# Mutating a nanobody against a DUF327 protein

An isoleucine on one of the target's helices meets two loops of the starting nanobody at once, CDR1 and CDR3. The target is a DUF327 domain-containing protein from Clostridia. All structures and binding effects described here are computed, and none is measured.

Target sequence: MRVSLSPEFGLPKDLLIHKEQSGQKFSEQLNVAEKTHLKYQMDLEFNAINEIGQRLCKKMLLKDLKEYRQRIAEFLKICISQGFSFKENYFQTRYGRSKVLSMIKIVNQKLIDLAQELLLENRDSLKVMALVDEISGLLLDIYA

Starting nanobody: EVQLVESGGGLVQAGGSLRLSCVASGIIFENAVLAWYRQPPGNERDWVATIVREGTNYADSVKGRFTVSRDNAKNTLYLQMNSLEPEDTATYYCWDLWNDIWGQGTLVTVSS

Numbering runs sequentially along each chain, with no antibody scheme. At the start, binder Asn31 and Trp98 share that isoleucine, Ile112, and Trp98 also lies against target Leu65, Arg69, Leu111 and Ala115. Binder Thr50 and Val52 rest on target Leu119 and Gln116 respectively, while binder Asp100 forms a salt bridge with target Lys66. Each mutant is built from the incumbent, the best design so far, and compared with it.

## Arg53Tyr + Gly55Met

With Arg53Tyr + Gly55Met in place, the binder is predicted to fall far short of the incumbent. Both original CDR2 residues only graze the target, Arg53 at Gln109 and Gly55 at Gln116. The mutant has no reliable pose, and such light contacts do not explain why.

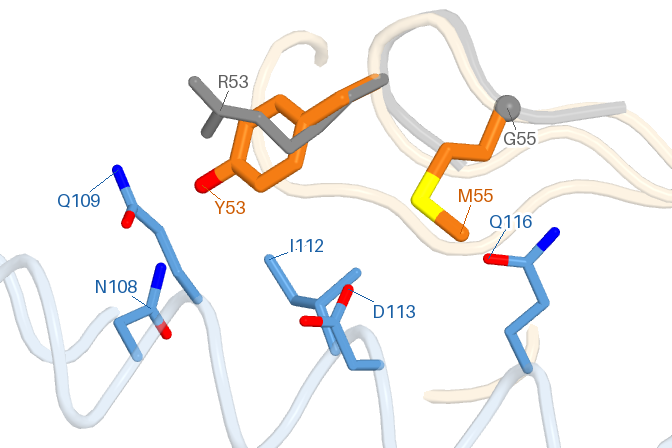
Arg53Tyr + Gly55Met laid onto the earlier pose near target Gln109 and Gln116, with old side chains gray, new ones orange and target residues blue. Here and below, any dashes link polar atoms that lie close in one sampled model; a bond that most other predictions lack is treated as absent in the text.

## Gly55Val + Leu97Ile

I'd call Gly55Val + Leu97Ile a big winner for predicted binding, and it becomes the incumbent. Where glycine skimmed target Gln116, Val55 nestles against Gln116, Leu119 and Leu120. In CDR3, Ile97 settles onto target Leu62 and Lys66, which leucine only brushed. The pose shifts, and binder Asp100 also presses against Lys66. Better burial of nonpolar surface probably helps, though neither mutation can take sole credit.

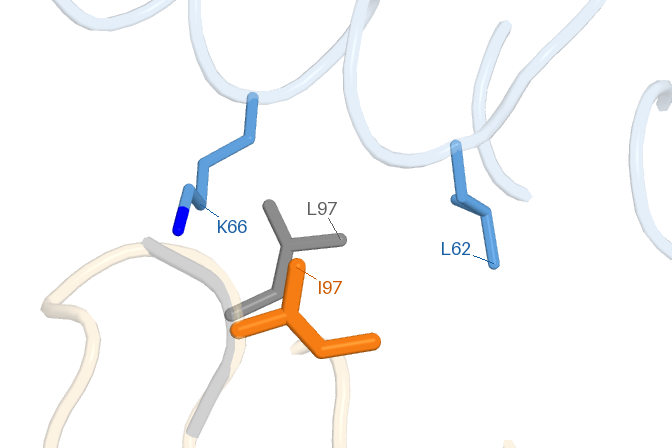
Leu97Ile beside target Leu62 and Lys66, with the old binder laid onto the new pose.

## Ile51Val + Arg53Lys

The Ile51Val + Arg53Lys mutant is predicted to bind far worse, and it has no dependable pose. Binder Ile51 hardly reaches target Leu119. Arg53, however, now hydrogen-bonds to target Gln109 and Gln116, leans on Ile112 and forms a salt bridge with Asp113. Lysine keeps the charge but probably cannot serve all these partners as arginine's broad guanidinium group does.

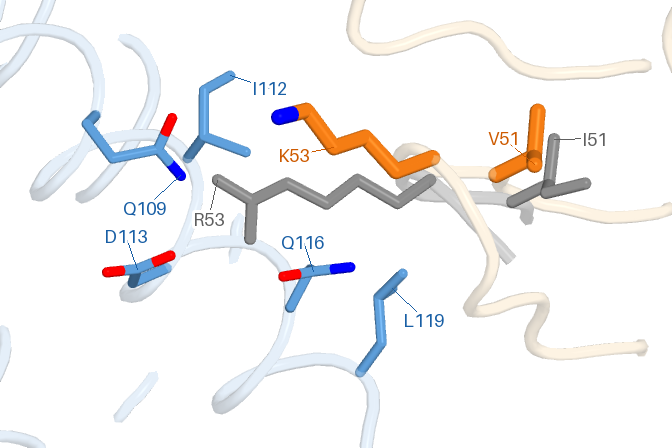
Ile51Val + Arg53Lys with target Gln109, Ile112, Asp113, Gln116 and Leu119.

## Val55Ile + Ile101Gly

Here's the takeaway for Val55Ile + Ile101Gly: predicted binding deteriorates. Ile55 keeps target Gln116 and Leu120 but loses Leu119, and CDR3 position 101 has no lasting contact either way. Binder Val52 and Asp100 lose their packing against target Ala115 and Lys66 respectively, although Trp98 gains Lys66. The larger side chain may fit less neatly, or glycine may loosen CDR3.

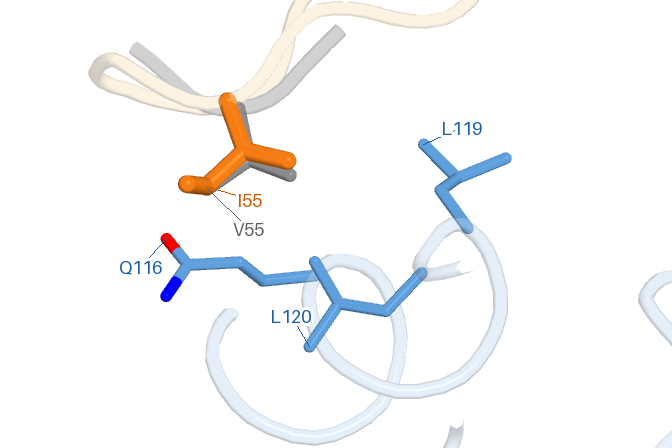
Val55Ile among target Gln116, Leu119 and Leu120.

## Gly26Gln + Ile97Arg

Grafting Gly26Gln + Ile97Arg onto the incumbent greatly loosens its modelled grip, leaving no credible pose. Gly26 in CDR1 has no regular partner, whereas Ile97 sits on target Leu62 and Lys66. Arginine would bring a positive charge up to a leucine and a lysine, a plausible source of trouble.

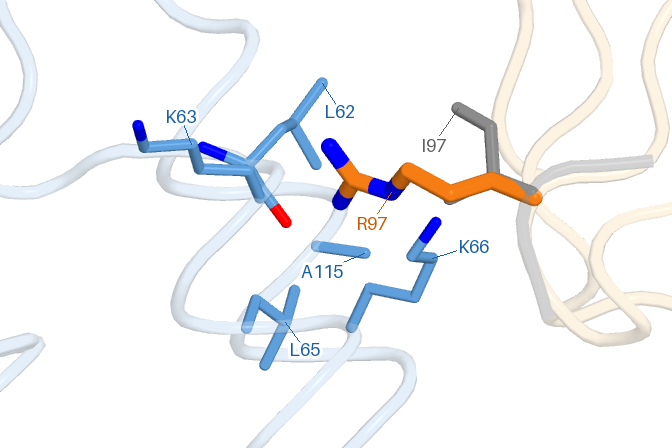
Ile97Arg laid onto the earlier pose near target Leu62, Lys63 and Lys66.

## Val33Thr + Ile97Val

Val33Thr + Ile97Val is expected to weaken binding sharply. No trustworthy pose emerges. Threonine adds a hydroxyl in CDR1 where Val33 grazes target Ala115, and valine shortens the side chain that meets target Leu62 and Lys66. Both mutations reduce nonpolar surface, which this patch may tolerate poorly.

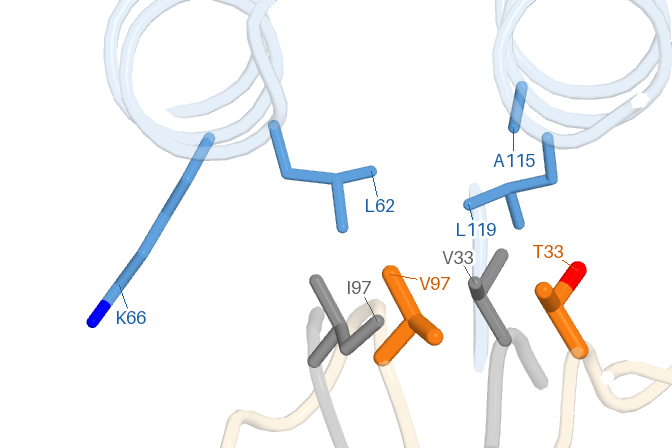
Val33Thr + Ile97Val with target Leu62, Lys66, Ala115 and Leu119.

## Gly26Tyr + Asn31Tyr

With Gly26Tyr + Asn31Tyr in place, the modelled binder badly underperforms the incumbent. In CDR1, Tyr26 brushes target Lys13, while Tyr31 keeps asparagine's contact with target Ile112 and adds Gly10 and Asn108. But the pose shifts: binder Val52 leaves target Ala115 and Leu119, and Arg53 loses its hydrogen bond to Gln109. The added bulk seems to gain contacts at CDR2's expense.

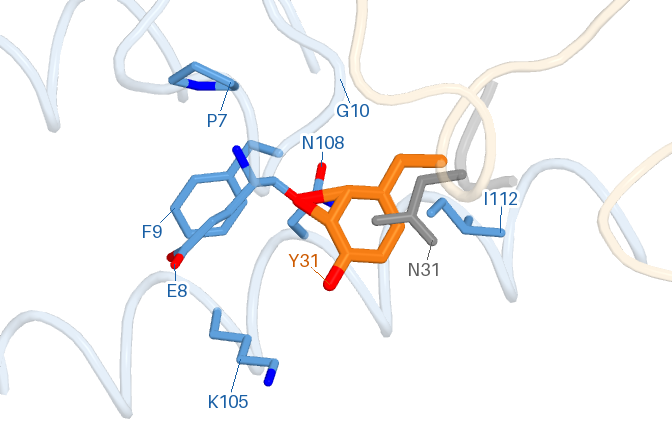
Asn31Tyr with target residues including Gly10, Asn108 and Ile112.

## Val33Phe + Glu54Thr

I'd call Val33Phe + Glu54Thr a winner for predicted binding, and both mutations carry forward into the new incumbent. Valine scarcely reached target Ala115, but the Phe33 ring lies against both Ala115 and Leu62. Position 54 in CDR2 has no stable contact before or after. The pose shifts, costing binder Val52 its packing with target Leu119, and Asp100 its packing with Lys66. Filling nonpolar space is the likelier benefit, though removing the glutamate's charge may contribute.

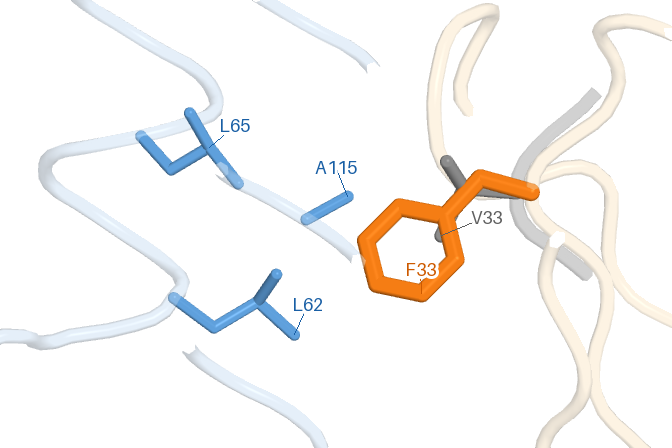
Val33Phe beside target Leu62, Leu65 and Ala115.

## Phe33Tyr + Arg53Lys

The Phe33Tyr + Arg53Lys mutant is computed to bind far worse, with no reliable placement on the target. Tyrosine adds a hydroxyl to the ring beside nonpolar target Leu62 and Ala115. Lysine again replaces the arginine that links target Gln109, Asp113 and Gln116. Either could be responsible.

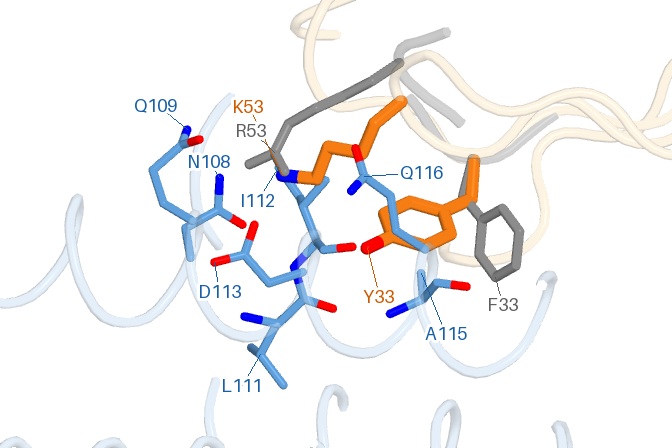
Phe33Tyr + Arg53Lys laid onto the earlier pose near target Gln109, Asp113, Ala115 and Gln116.

## Val55His + Asn99Tyr

The takeaway for Val55His + Asn99Tyr is that modelled binding declines. His55 retains target Gln116 but gives up Leu119 and Leu120. Binder Asn57 also loses its packing against Leu119, while Val52 regains it. In CDR3, Tyr99 hydrogen-bonds to the backbone of target Pro7 and Gly10, where asparagine had no steady partner. These new bonds apparently do not make up for the lost leucine contacts.

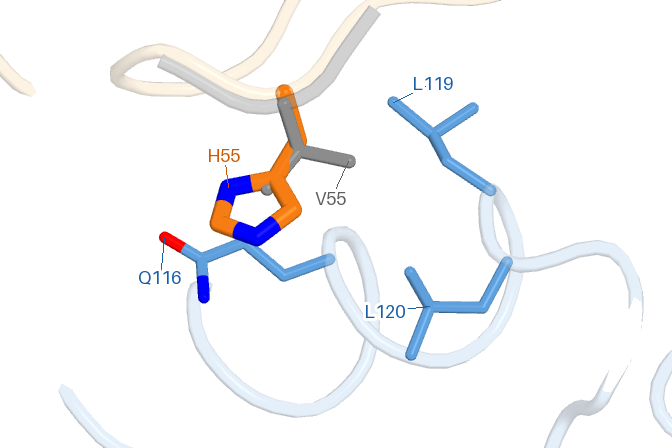
Val55His among target Gln116, Leu119 and Leu120.

## Ile51Pro + Thr56Ser

Grafting Ile51Pro + Thr56Ser onto the incumbent severely loosens its predicted grip. No convincing pose remains. Both original residues merely skim target Leu119, so direct contacts explain little. Proline restricts the backbone and removes an amide hydrogen, which could distort CDR2.

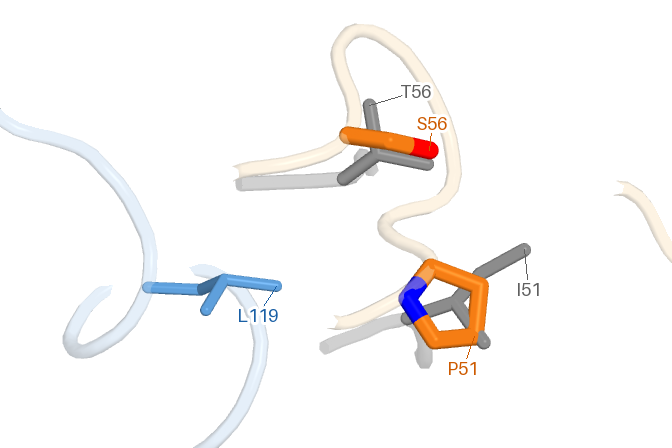
Ile51Pro + Thr56Ser laid onto the earlier pose near target Leu119.

## Ile28Asp + Phe33Val

Ile28Asp + Phe33Val is expected to weaken binding. Ile28 in CDR1 rests on target loop residues Pro7 and Glu8, and aspartate lets go of them, perhaps repelled by the glutamate. Val33 loses target Leu62 and only grazes Ala115. Binder Trp98 parts from target Leu111, although Val52 and Asp100 recover their packing on Leu119 and Lys66. Both mutations remove nonpolar contact, so they may share the cost.

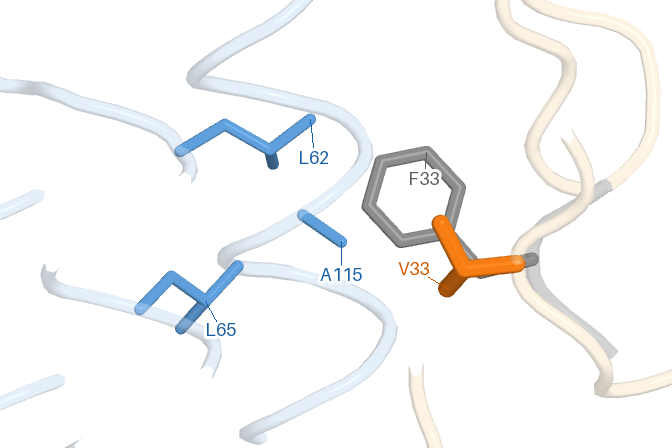
Phe33Val beside target Leu62, Leu65 and Ala115.

## Phe33Val + Asn57Arg

With Phe33Val + Asn57Arg in place, the binder is predicted to underperform the incumbent. Val33 again gives up the ring's hold on target Leu62 and Ala115, while binder Val52 regains Leu119. In CDR2, Arg57 preserves asparagine's packing against target Leu119 and the hydrogen bond to its backbone, but comes close to target Arg123. Charge repulsion may compound the loss of the ring.

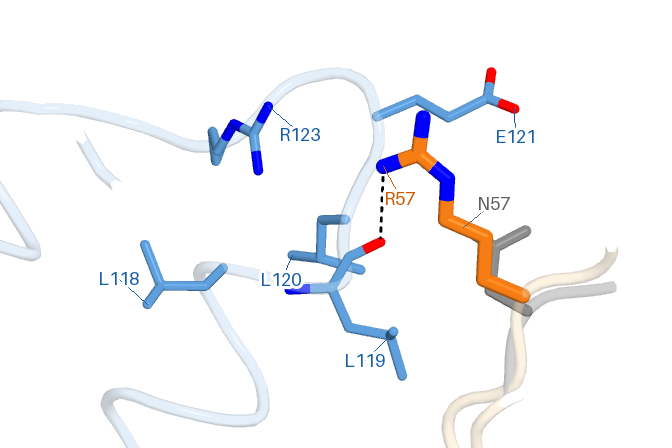
Asn57Arg with target Leu119, Glu121 and Arg123.

## Ile97Gly + Ile101Leu

I'd call Ile97Gly + Ile101Leu a heavy loser for computed binding. Lacking a side chain, Gly97 abandons target Leu62 and hardly meets Lys66, while position 101 still has no steady contact. Binder Val52 gains a backbone hydrogen bond with target Gln116 and packing against Leu119, which Asn57 loses. A gap where Ile97 sat is the simplest explanation.

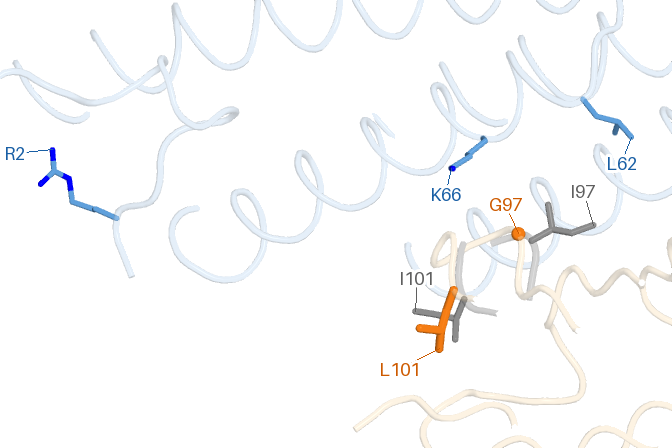
Ile97Gly + Ile101Leu with target Arg2, Leu62 and Lys66.

## Arg53Asn + Trp98Pro

The Arg53Asn + Trp98Pro mutant is predicted to bind far worse and finds no dependable pose. Short, neutral asparagine cannot replace the salt bridge to target Asp113. Proline removes the broad indole that covers target Leu65, Arg69, Leu111 and Ala115, and may also bend CDR3. The two effects cannot be separated here.

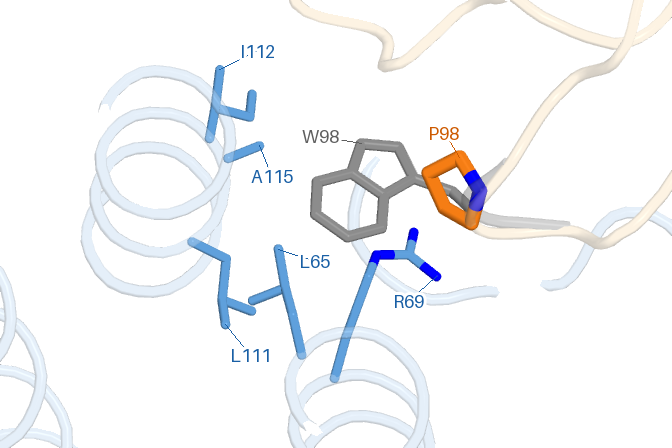
Trp98Pro laid onto the earlier pose near target Leu65, Arg69, Leu111 and Ala115.

## Asn31Ile + Arg53Tyr

Here's the takeaway for Asn31Ile + Arg53Tyr: predicted binding deteriorates steeply, and the pose becomes uncertain. Binder Asn31 touches target Ile112 and hydrogen-bonds to Gln109, a bond that isoleucine's side chain cannot make. Tyrosine at 53 has no positive charge to offer target Asp113. Together they probably dismantle the polar side of the interface.

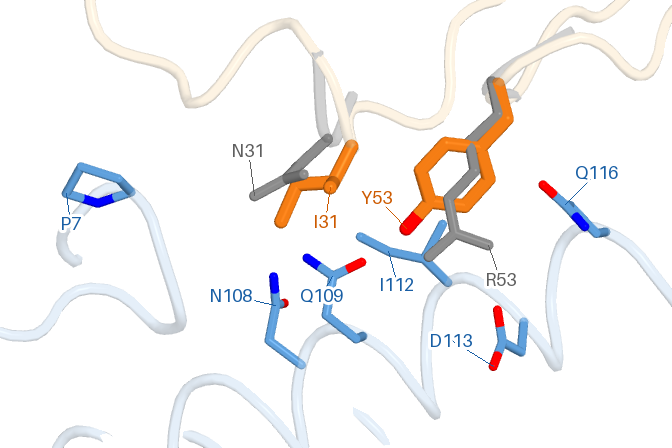
Asn31Ile + Arg53Tyr laid onto the earlier pose near target Gln109, Ile112, Asp113 and Gln116.

## Val55Thr + Trp98Gln

Adding Val55Thr + Trp98Gln to the incumbent greatly loosens its computed grip, and no clear pose results. Threonine resembles valine in shape but would put a hydroxyl near target Leu119 and Leu120. Glutamine offers target Leu65, Leu111 and Ala115 much less nonpolar surface than tryptophan. Polar replacements appear to suit one or both patches poorly.

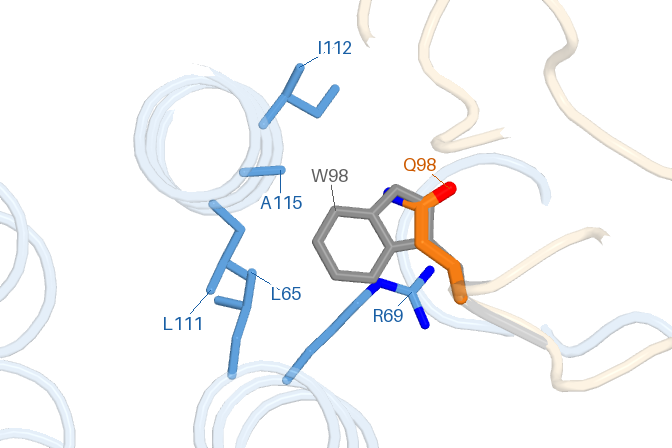
Trp98Gln laid onto the earlier pose near target Leu65, Arg69, Leu111 and Ala115.

## Ile28Asp + Ile97Met

Ile28Asp + Ile97Met is expected to weaken binding. Asp28 again loses target Pro7 and Glu8, and Met97 keeps Lys66 but misses Leu62. As the pose shifts, binder Arg53 loses its salt bridge to target Asp113, Asn57 its packing against Leu119, and Trp98 its contact with Leu111. Binder Val52 gains target Leu119 and a backbone hydrogen bond with Gln116, apparently too little to compensate.

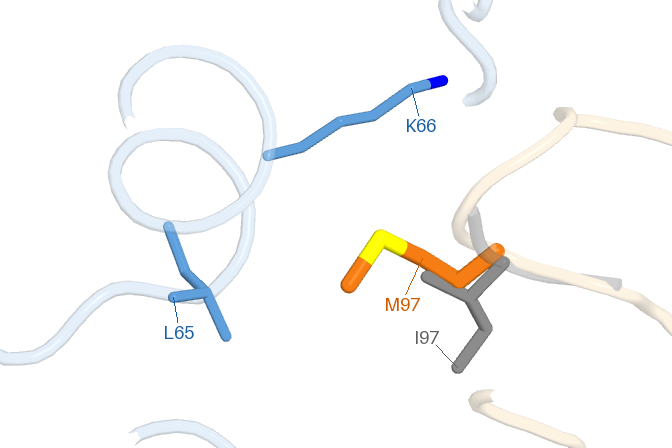
Ile97Met beside target Leu65 and Lys66, with the old binder laid onto the new pose.

## The final design

The best design is the incumbent carrying Val33Phe + Glu54Thr + Gly55Val + Leu97Ile. It is predicted to bind far better than the starting nanobody, and its interface is modelled with confidence.

Final sequence: EVQLVESGGGLVQAGGSLRLSCVASGIIFENAFLAWYRQPPGNERDWVATIVRTVTNYADSVKGRFTVSRDNAKNTLYLQMNSLEPEDTATYYCWDIWNDIWGQGTLVTVSS

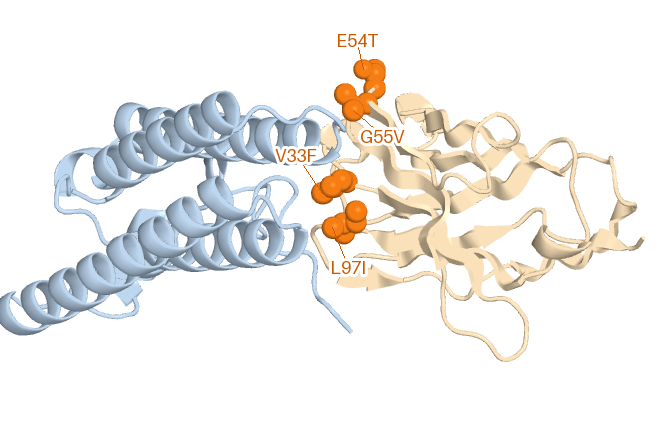
The whole final complex, with the target pale blue, the binder pale orange and the side chains that differ from the start as orange spheres.

## What this target wants from a binder

The predictions favor closely fitted nonpolar side chains against the target's helices, although mutations come in pairs, so each position's preference is an inference. Binder Phe33 supplies a ring for target Leu62 and Ala115, and Trp98 spreads across Leu65, Arg69, Leu111 and Ala115. Binder Ile97 joins Trp95 on target Leu62 and Lys66, while compact Val55 fits Gln116, Leu119 and Leu120. Shape seems to matter along with hydrophobicity, since designs with leucine, valine or methionine at 97, or isoleucine at 55, all fare worse.

On the polar side, the predictions favor binder Arg53 for target Gln109, Asp113 and Gln116, as every mutant that replaces it does far worse. Binder Asn31 and Asn57 add hydrogen bonds to target Gln109 and the Leu119 backbone. Binder Ile28 covers target Pro7 and Glu8, and salt bridges, never probed by mutation, join binder Asp100 to target Lys66 and binder framework Lys63 to target Glu121.

The predictions argue against shrinking the nonpolar anchors or making them polar, placing like charges near target Glu8, Lys66 or Arg123, and putting proline at binder 51 or 98. They also disfavor new contacts at the rim when these come with a poorer fit against the central helices.